Minibinder changes against the probable glutamine deamidase CheD

The binder covers a patch of loops and strand edges on the probable chemoreceptor glutamine deamidase CheD from a Cloacimonadota bacterium. This surface mixes exposed backbone with hydrophobic side chains and has several lysines around its rim. All structures and outcomes here are computed, and none comes from a binding measurement.

Target sequence: MLDSYRKKVKIADVVIGESPVILTTYGLGSCVAVMVYDPVAKVGGMNHFLLPHASPAKKNDNQAKFSDTGISMLIEKVEELGARKERLVAKIAGGANMFPSLTKNAIGQKNIDAALKVLKEQGIRVLSSDIGGNWGRSVDFDLSNGMVTVRSYRAGVKEI

The 87-residue starting binder, which is the first lead: MEVVFSGPFESREAFLREVRRALPGVTDRQAEAFYDAARSNAESDGEREQEITTRDGRLRRYTIEASSYDGIYFISIVVEDDLRRLR

The predicted pose of the binder on its target:
Amino acid sequence: MLDSYRKKVKIADVVIGESPVILTTYGLGSCVAVMVYDPVAKVGGMNHFLLPHASPAKKNDNQAKFSDTGISMLIEKVEELGARKERLVAKIAGGANMFPSLTKNAIGQKNIDAALKVLKEQGIRVLSSDIGGNWGRSVDFDLSNGMVTVRSYRAGVKEI
Amino acid sequence: MEVVFSGPFESREAFLREVRRALPGVTDRQAEAFYDAARSNAESDGEREQEITTRDGRLRRYTIEASSYDGIYFISIVVEDDLRRLR
């Protein structure tokens, strides 16, 4: 029953749905999951993105990899499914620095900052977050009520 | 289900080093298979499940998700304990 309503959001992907779908993503290290939700229509979606922006000198076919294009795609897709942008709220998770000795640019924090900037520019309020740190996370997003459950072996289970 | 590690990797050597540290029950050959699976699926933003017997004799299911951009591989390895199934 509940398993037939679960949809996986892979790395570098955007998945949308409506109540009572549960969207699940795994493997959030430096990547960020952005969840948007229309609580009236009970429509939402998740983007699991890798980087803030594409390089200007590089072409890429998958717009879901980047915060700016991925969140824009997410918003468009939930609107096509019946969400109203003015009702959308957001939650975010991830953006860890798993290997601090190896990273100069703190990709996790840059992803967090980029997601917050895009959501602010889009007029979408962020209700809650579970970001940063140095541990991996998995996320369940329940479209029946907008609840986001974040799981990590270090920090346990947290509802946001 | 447990996230074992996740992160960007610029090289095969960096990936293998982190697998050896994070997954001590996995042999060098198995770690190389994880990297090969990740690399072969990264261009399509794909995933692959592998079931392996670790050094302690336990059969475990690992899901390897991969993507890449500008020469950097983003690889996540997730282990699932199959506690609900007797197989």

Each round makes changes to the binder in the current lead, the best design up to that point.

Round 1. Consider S6A in the first strand, where the serine lies against target G27 and hydrogen-bonds to the backbone of G27 and G29. Predicted affinity is essentially unchanged, and the lead stays. Alanine only grazes target G27, L28, G29, M98 and F99. The hydrogen bonds appear dispensable, perhaps because they barely repay the cost of removing water from the hydroxyl.

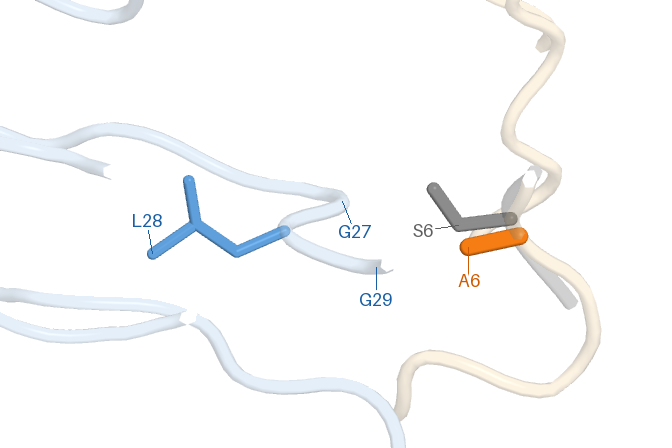
S6A beside target G27, L28 and G29, with the old side chain gray, the new one orange and target residues blue. Only one of the repeated predictions is pictured each time, with dashes for its possible hydrogen bonds; the text counts only contacts that most of the models share.

Round 2. E65Q, in the third strand, replaces a glutamate that forms a salt bridge with target K8 and hydrogen-bonds to the I11 backbone. In the model, this helps binding, and Q65 is carried forward. The glutamine only brushes target I11, Y26 and G27. A neutral amide may be easier to bury here than a carboxylate.

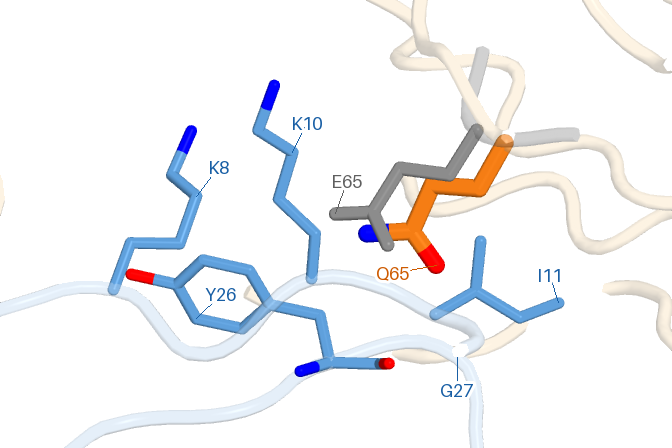
E65Q with target K8, K10, I11, Y26 and G27.

Round 3. This round combines S6A, G46R, Q65F and Y69H. S6 bonds to the target's G27 and G29 backbone, while G46 and Q65 lightly touch I11. Y69 rests on target L51, K58, N60 and F66 and bonds to the S55 backbone. With these changes included, the binder is expected to underperform the current lead. A6 makes only light contact, R46 finds no steady partner, and F65 packs against target I11 and Y26. H69 keeps L51 and F66 and bonds to D61 in place of S55. Binder D45 also loses its salt bridge to target K65. No single change can be blamed.

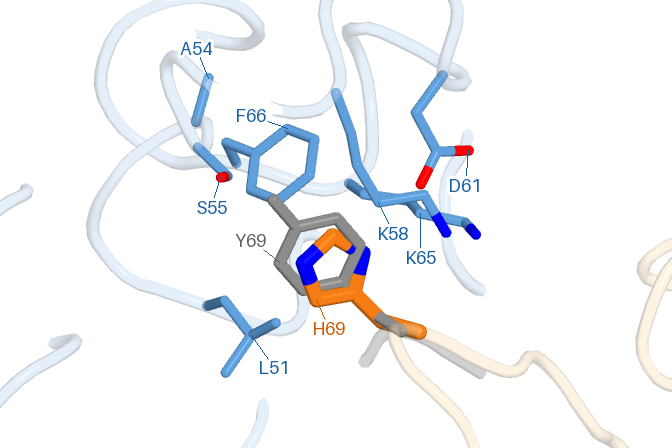
Y69H with target L51, A54, S55, K58, D61, K65 and F66.

Round 4. S6I removes the serine's hydrogen bonds to target G27 and G29. This variant is predicted to be a weaker binder than the current lead. Isoleucine presses against both glycines, while binder V3, F5 and S67 lose contact with target G136, F99 and I11, respectively. Since alanine is tolerated, branched bulk is the likely problem.

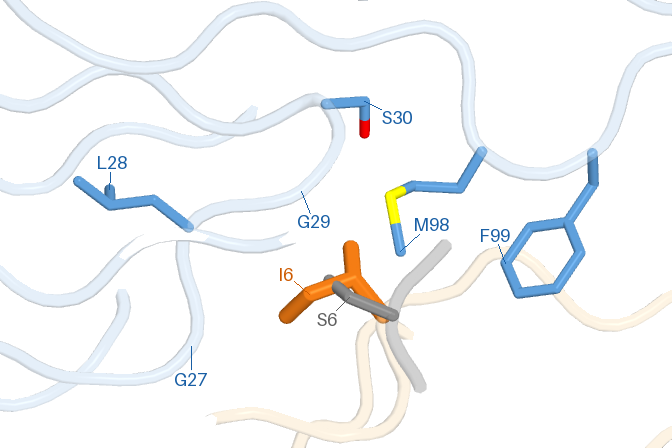
S6I with target G27, L28, G29, S30, M98 and F99.

Round 5. V3R is paired with S6A. V3, in the N-terminal loop, contacts target G27, G136 and R137, and S6 bonds to G27 and G29. The pair is computed to be favorable for binding and joins the lead. R3 lies against target Y153, and A6 again makes only light contact. Binder M1 gains target S152 and Y153, and E2 trades Y153 for a salt bridge with R151. S6A alone was neutral on the starting design, so V3R probably drives the gain by reseating the N-terminus.

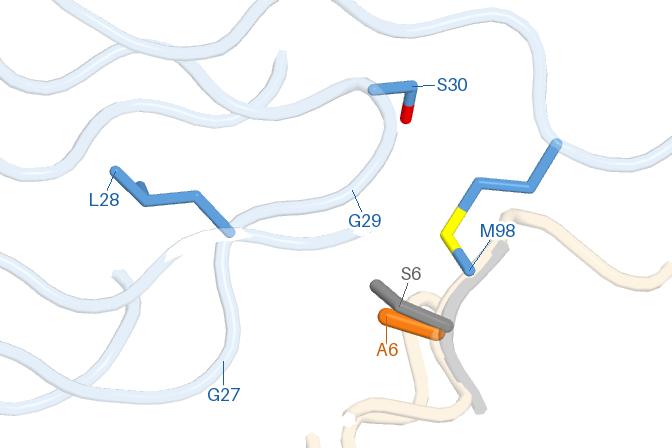
S6A with target G27, L28, G29, S30 and M98.

Round 6. A66L and S67Q alter neighbors in the third strand. A66 grazes target I11, and S67 fits against I11 and L50. The prediction points to a much worse binder, and the lead stays. No reliable bound arrangement emerges, so new contacts cannot be described. Both side chains grow, and either could crowd a close fit.

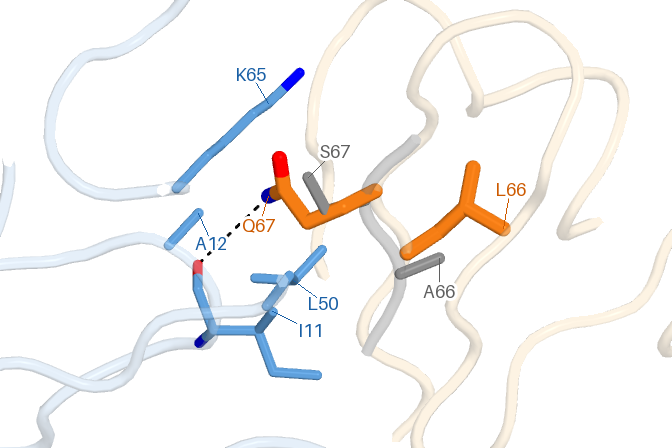
S67Q and A66L with target I11, A12, L50 and K65.

Round 7. Consider Q65R with S67T. In the current lead, Q65 rests on target I11 and bonds to the I11 and Y26 backbone, while S67 touches I11 and L50. Predicted affinity falls sharply, so neither is kept. The model cannot place this binder with confidence. Arginine near target K8 and K10 could be repelled, or threonine's extra methyl could clash.

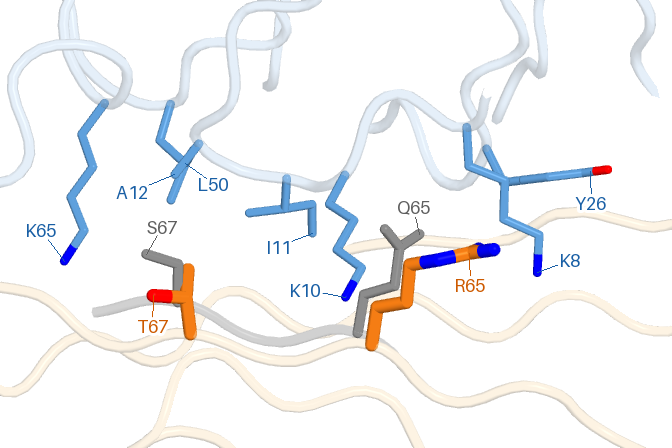
Q65R and S67T with target K8, K10, I11, A12, Y26, L50 and K65.

Round 8. F74I replaces a fourth-strand ring that sits against target L50, L51 and I107. In the model, this hurts binding severely and is dropped. The complex has no dependable pose. Isoleucine is also hydrophobic, so the patch probably needs the reach and flat shape of phenylalanine.

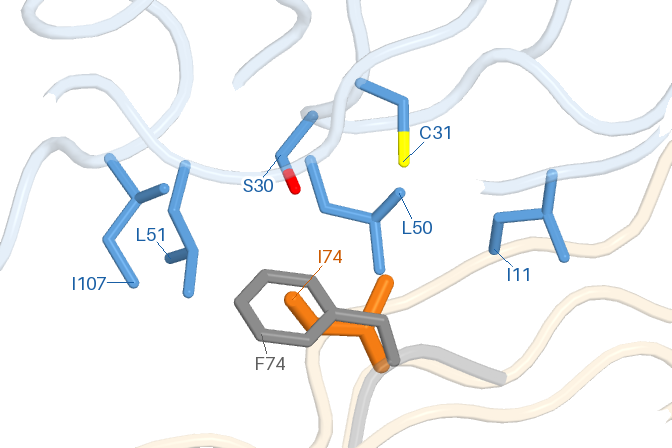
F74I with target I11, S30, C31, L50, L51 and I107.

Round 9. M1P comes with I52V. M1 touches target S152, Y153 and G156, while I52, in the second strand, has no lasting target contact. With both included, the binder is expected to outbind the current lead by a wide margin, and both are carried forward. P1 sits against target R151, S152 and G156, and V52 stays out of contact. Proline may stiffen the terminus in a useful position, although an indirect effect of V52 cannot be excluded.

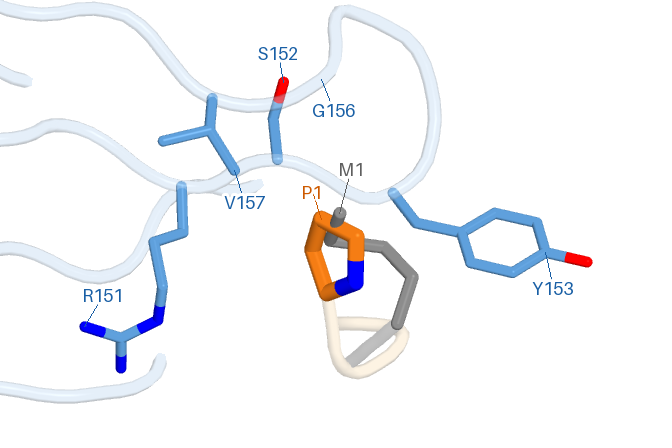
M1P with target R151, S152, Y153, G156 and V157.

Round 10. This round combines P1Y, F5W, F74Y and S76T. P1 touches target R151, S152 and G156, F5 touches F99, F74 covers L50, L51 and I107, and S76 bonds to the G27 backbone. The variant is predicted to be a far weaker binder and is set aside. Its placement on the target is uncertain. Every change adds bulk, and Y74 brings a hydroxyl to a hydrophobic patch, but their effects cannot be separated.

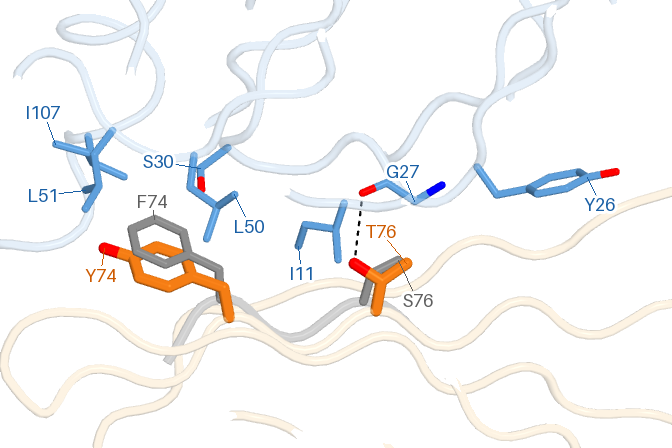
F74Y and S76T with target I11, Y26, G27, S30, L50, L51 and I107.

Round 11. The changes are A14E, T63L, E80M and L86R. A14, in the first helix, grazes target L102, and the other positions have no steady target contact. The set is computed to be favorable for binding and enters the lead. E14 rests on target L102 and forms a salt bridge with K104, L63 and M80 both meet Y26, and R86 remains uninvolved. Binder Q65 loses its bond to the target's I11 backbone. The new charge pair and the hydrophobic cover on Y26 may both contribute.

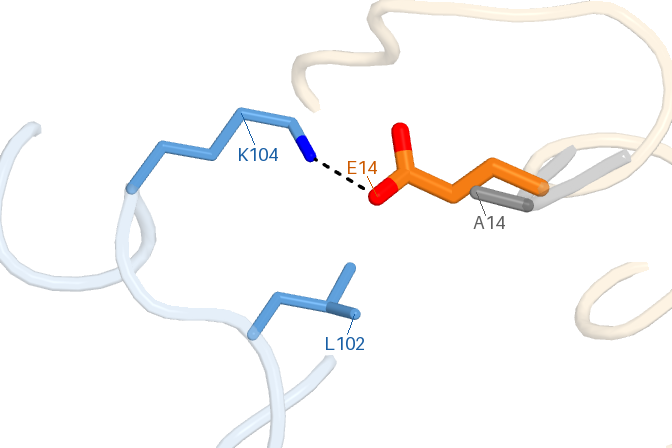
A14E with target L102 and K104.

Round 12. V4I is paired with Y69F. V4 contacts target G27 and G136, while Y69 lies on L51, A54, S55 and F66 and bonds to the S55 backbone. The prediction suggests a neutral change, so the lead stays. I4 additionally reaches target R137. F69 keeps L51 and F66 and touches K58, but loses the hydrogen bond. Both replacements seem to preserve the main packing.

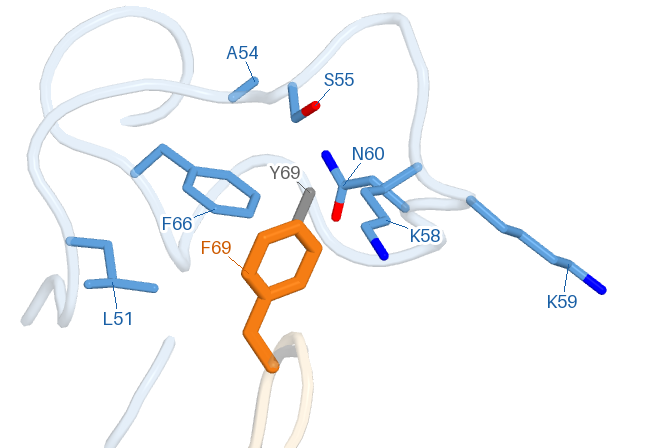
Y69F with target L51, A54, S55, K58, K59, N60 and F66.

Round 13. Consider Q65D with D70E. Q65 touches target I11 and bonds to the Y26 backbone, and D70, in a loop, forms a salt bridge with target K58. Predicted affinity is lowered, and the pair is dropped. D65 bonds to the target's I11 backbone instead. E70 bonds to S55 and still touches K58, but without the salt bridge. Binder D45 loses target A12 and N62. A cost for acid at position 65 would agree with round 2, though the changes at the rim could also be responsible.

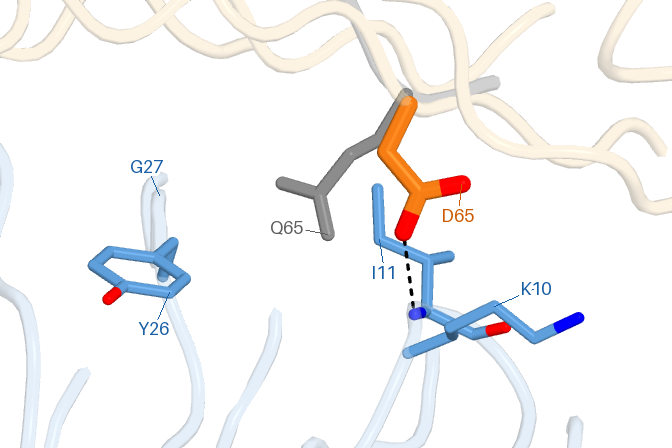
Q65D with target K10, I11, Y26 and G27.

Round 14. Y69F is evaluated alone, removing the hydroxyl that bonds to the target's S55 backbone. In the model, it neither helps nor hurts binding appreciably, and Y69 stays. F69 lies against target L51, S55, K58, N60 and F66. Ring packing therefore seems to matter more than the hydrogen bond.

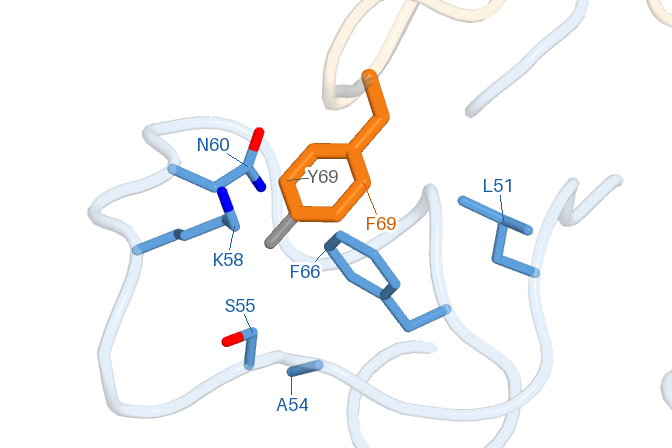
Y69F with target L51, A54, S55, K58, N60 and F66.

Round 15. R3M comes with G46F. R3 both packs against and hydrogen-bonds to target Y153, and G46, in the second strand, grazes I11. With these included, the binder is expected to fall far short of the current lead, which stays. M3 touches target Y153 without the side-chain bond, and F46 gains no real contact. Binder E2 gains a backbone bond to Y153, but P1 loses R151 and S152. The terminus may be dislodged, or replacing glycine may strain the binder's fold.

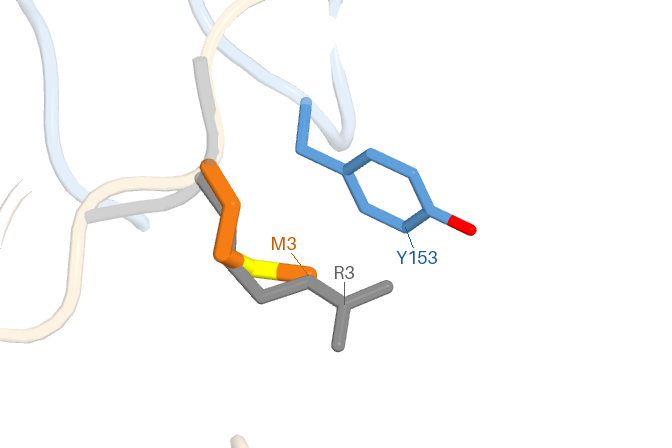
R3M with target Y153.

The best design is the lead from round 11, carrying M1P, V3R, S6A, A14E, I52V, T63L, E65Q, E80M and L86R. It has a confidently modelled interface and is predicted to bind far better than the start.

Final sequence: PERVFAGPFESREEFLREVRRALPGVTDRQAEAFYDAARSNAESDGEREQEVTTRDGRLRRYLIQASSYDGIYFISIVVMDDLRRRR

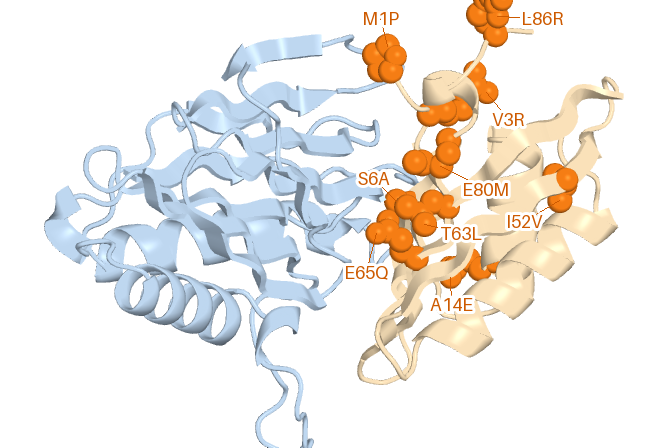
The whole final complex, with the target pale blue, the binder pale orange and side chains that differ from the start as orange spheres.

The predictions favor a binder with aromatic rings on the target's hydrophobic patches: F74 on L50, L51 and I107, and tyrosine or phenylalanine at position 69 on L51 and F66. Binder F5 and F9 cover target F99, while L63, V78 and M80 cover Y26. Near the target's exposed backbone, the models prefer serine or alanine at position 6 and neutral glutamine at 65. The best design also keeps small serines at 67 and 76.

At the rim, it sets acids against positive charges, pairing binder E2, E14, D45, E47 and D70 with target R151, K104, K65, K8 and K58, respectively. P1 and R3 seat the N-terminus along target R151 to G156. The clearest changes to avoid are isoleucine at 6 or 74 and a return to glutamate at 65. Other charges at 65 and larger residues at 46, 66, 67 or 76 also look unfavorable, though they appear only in combinations.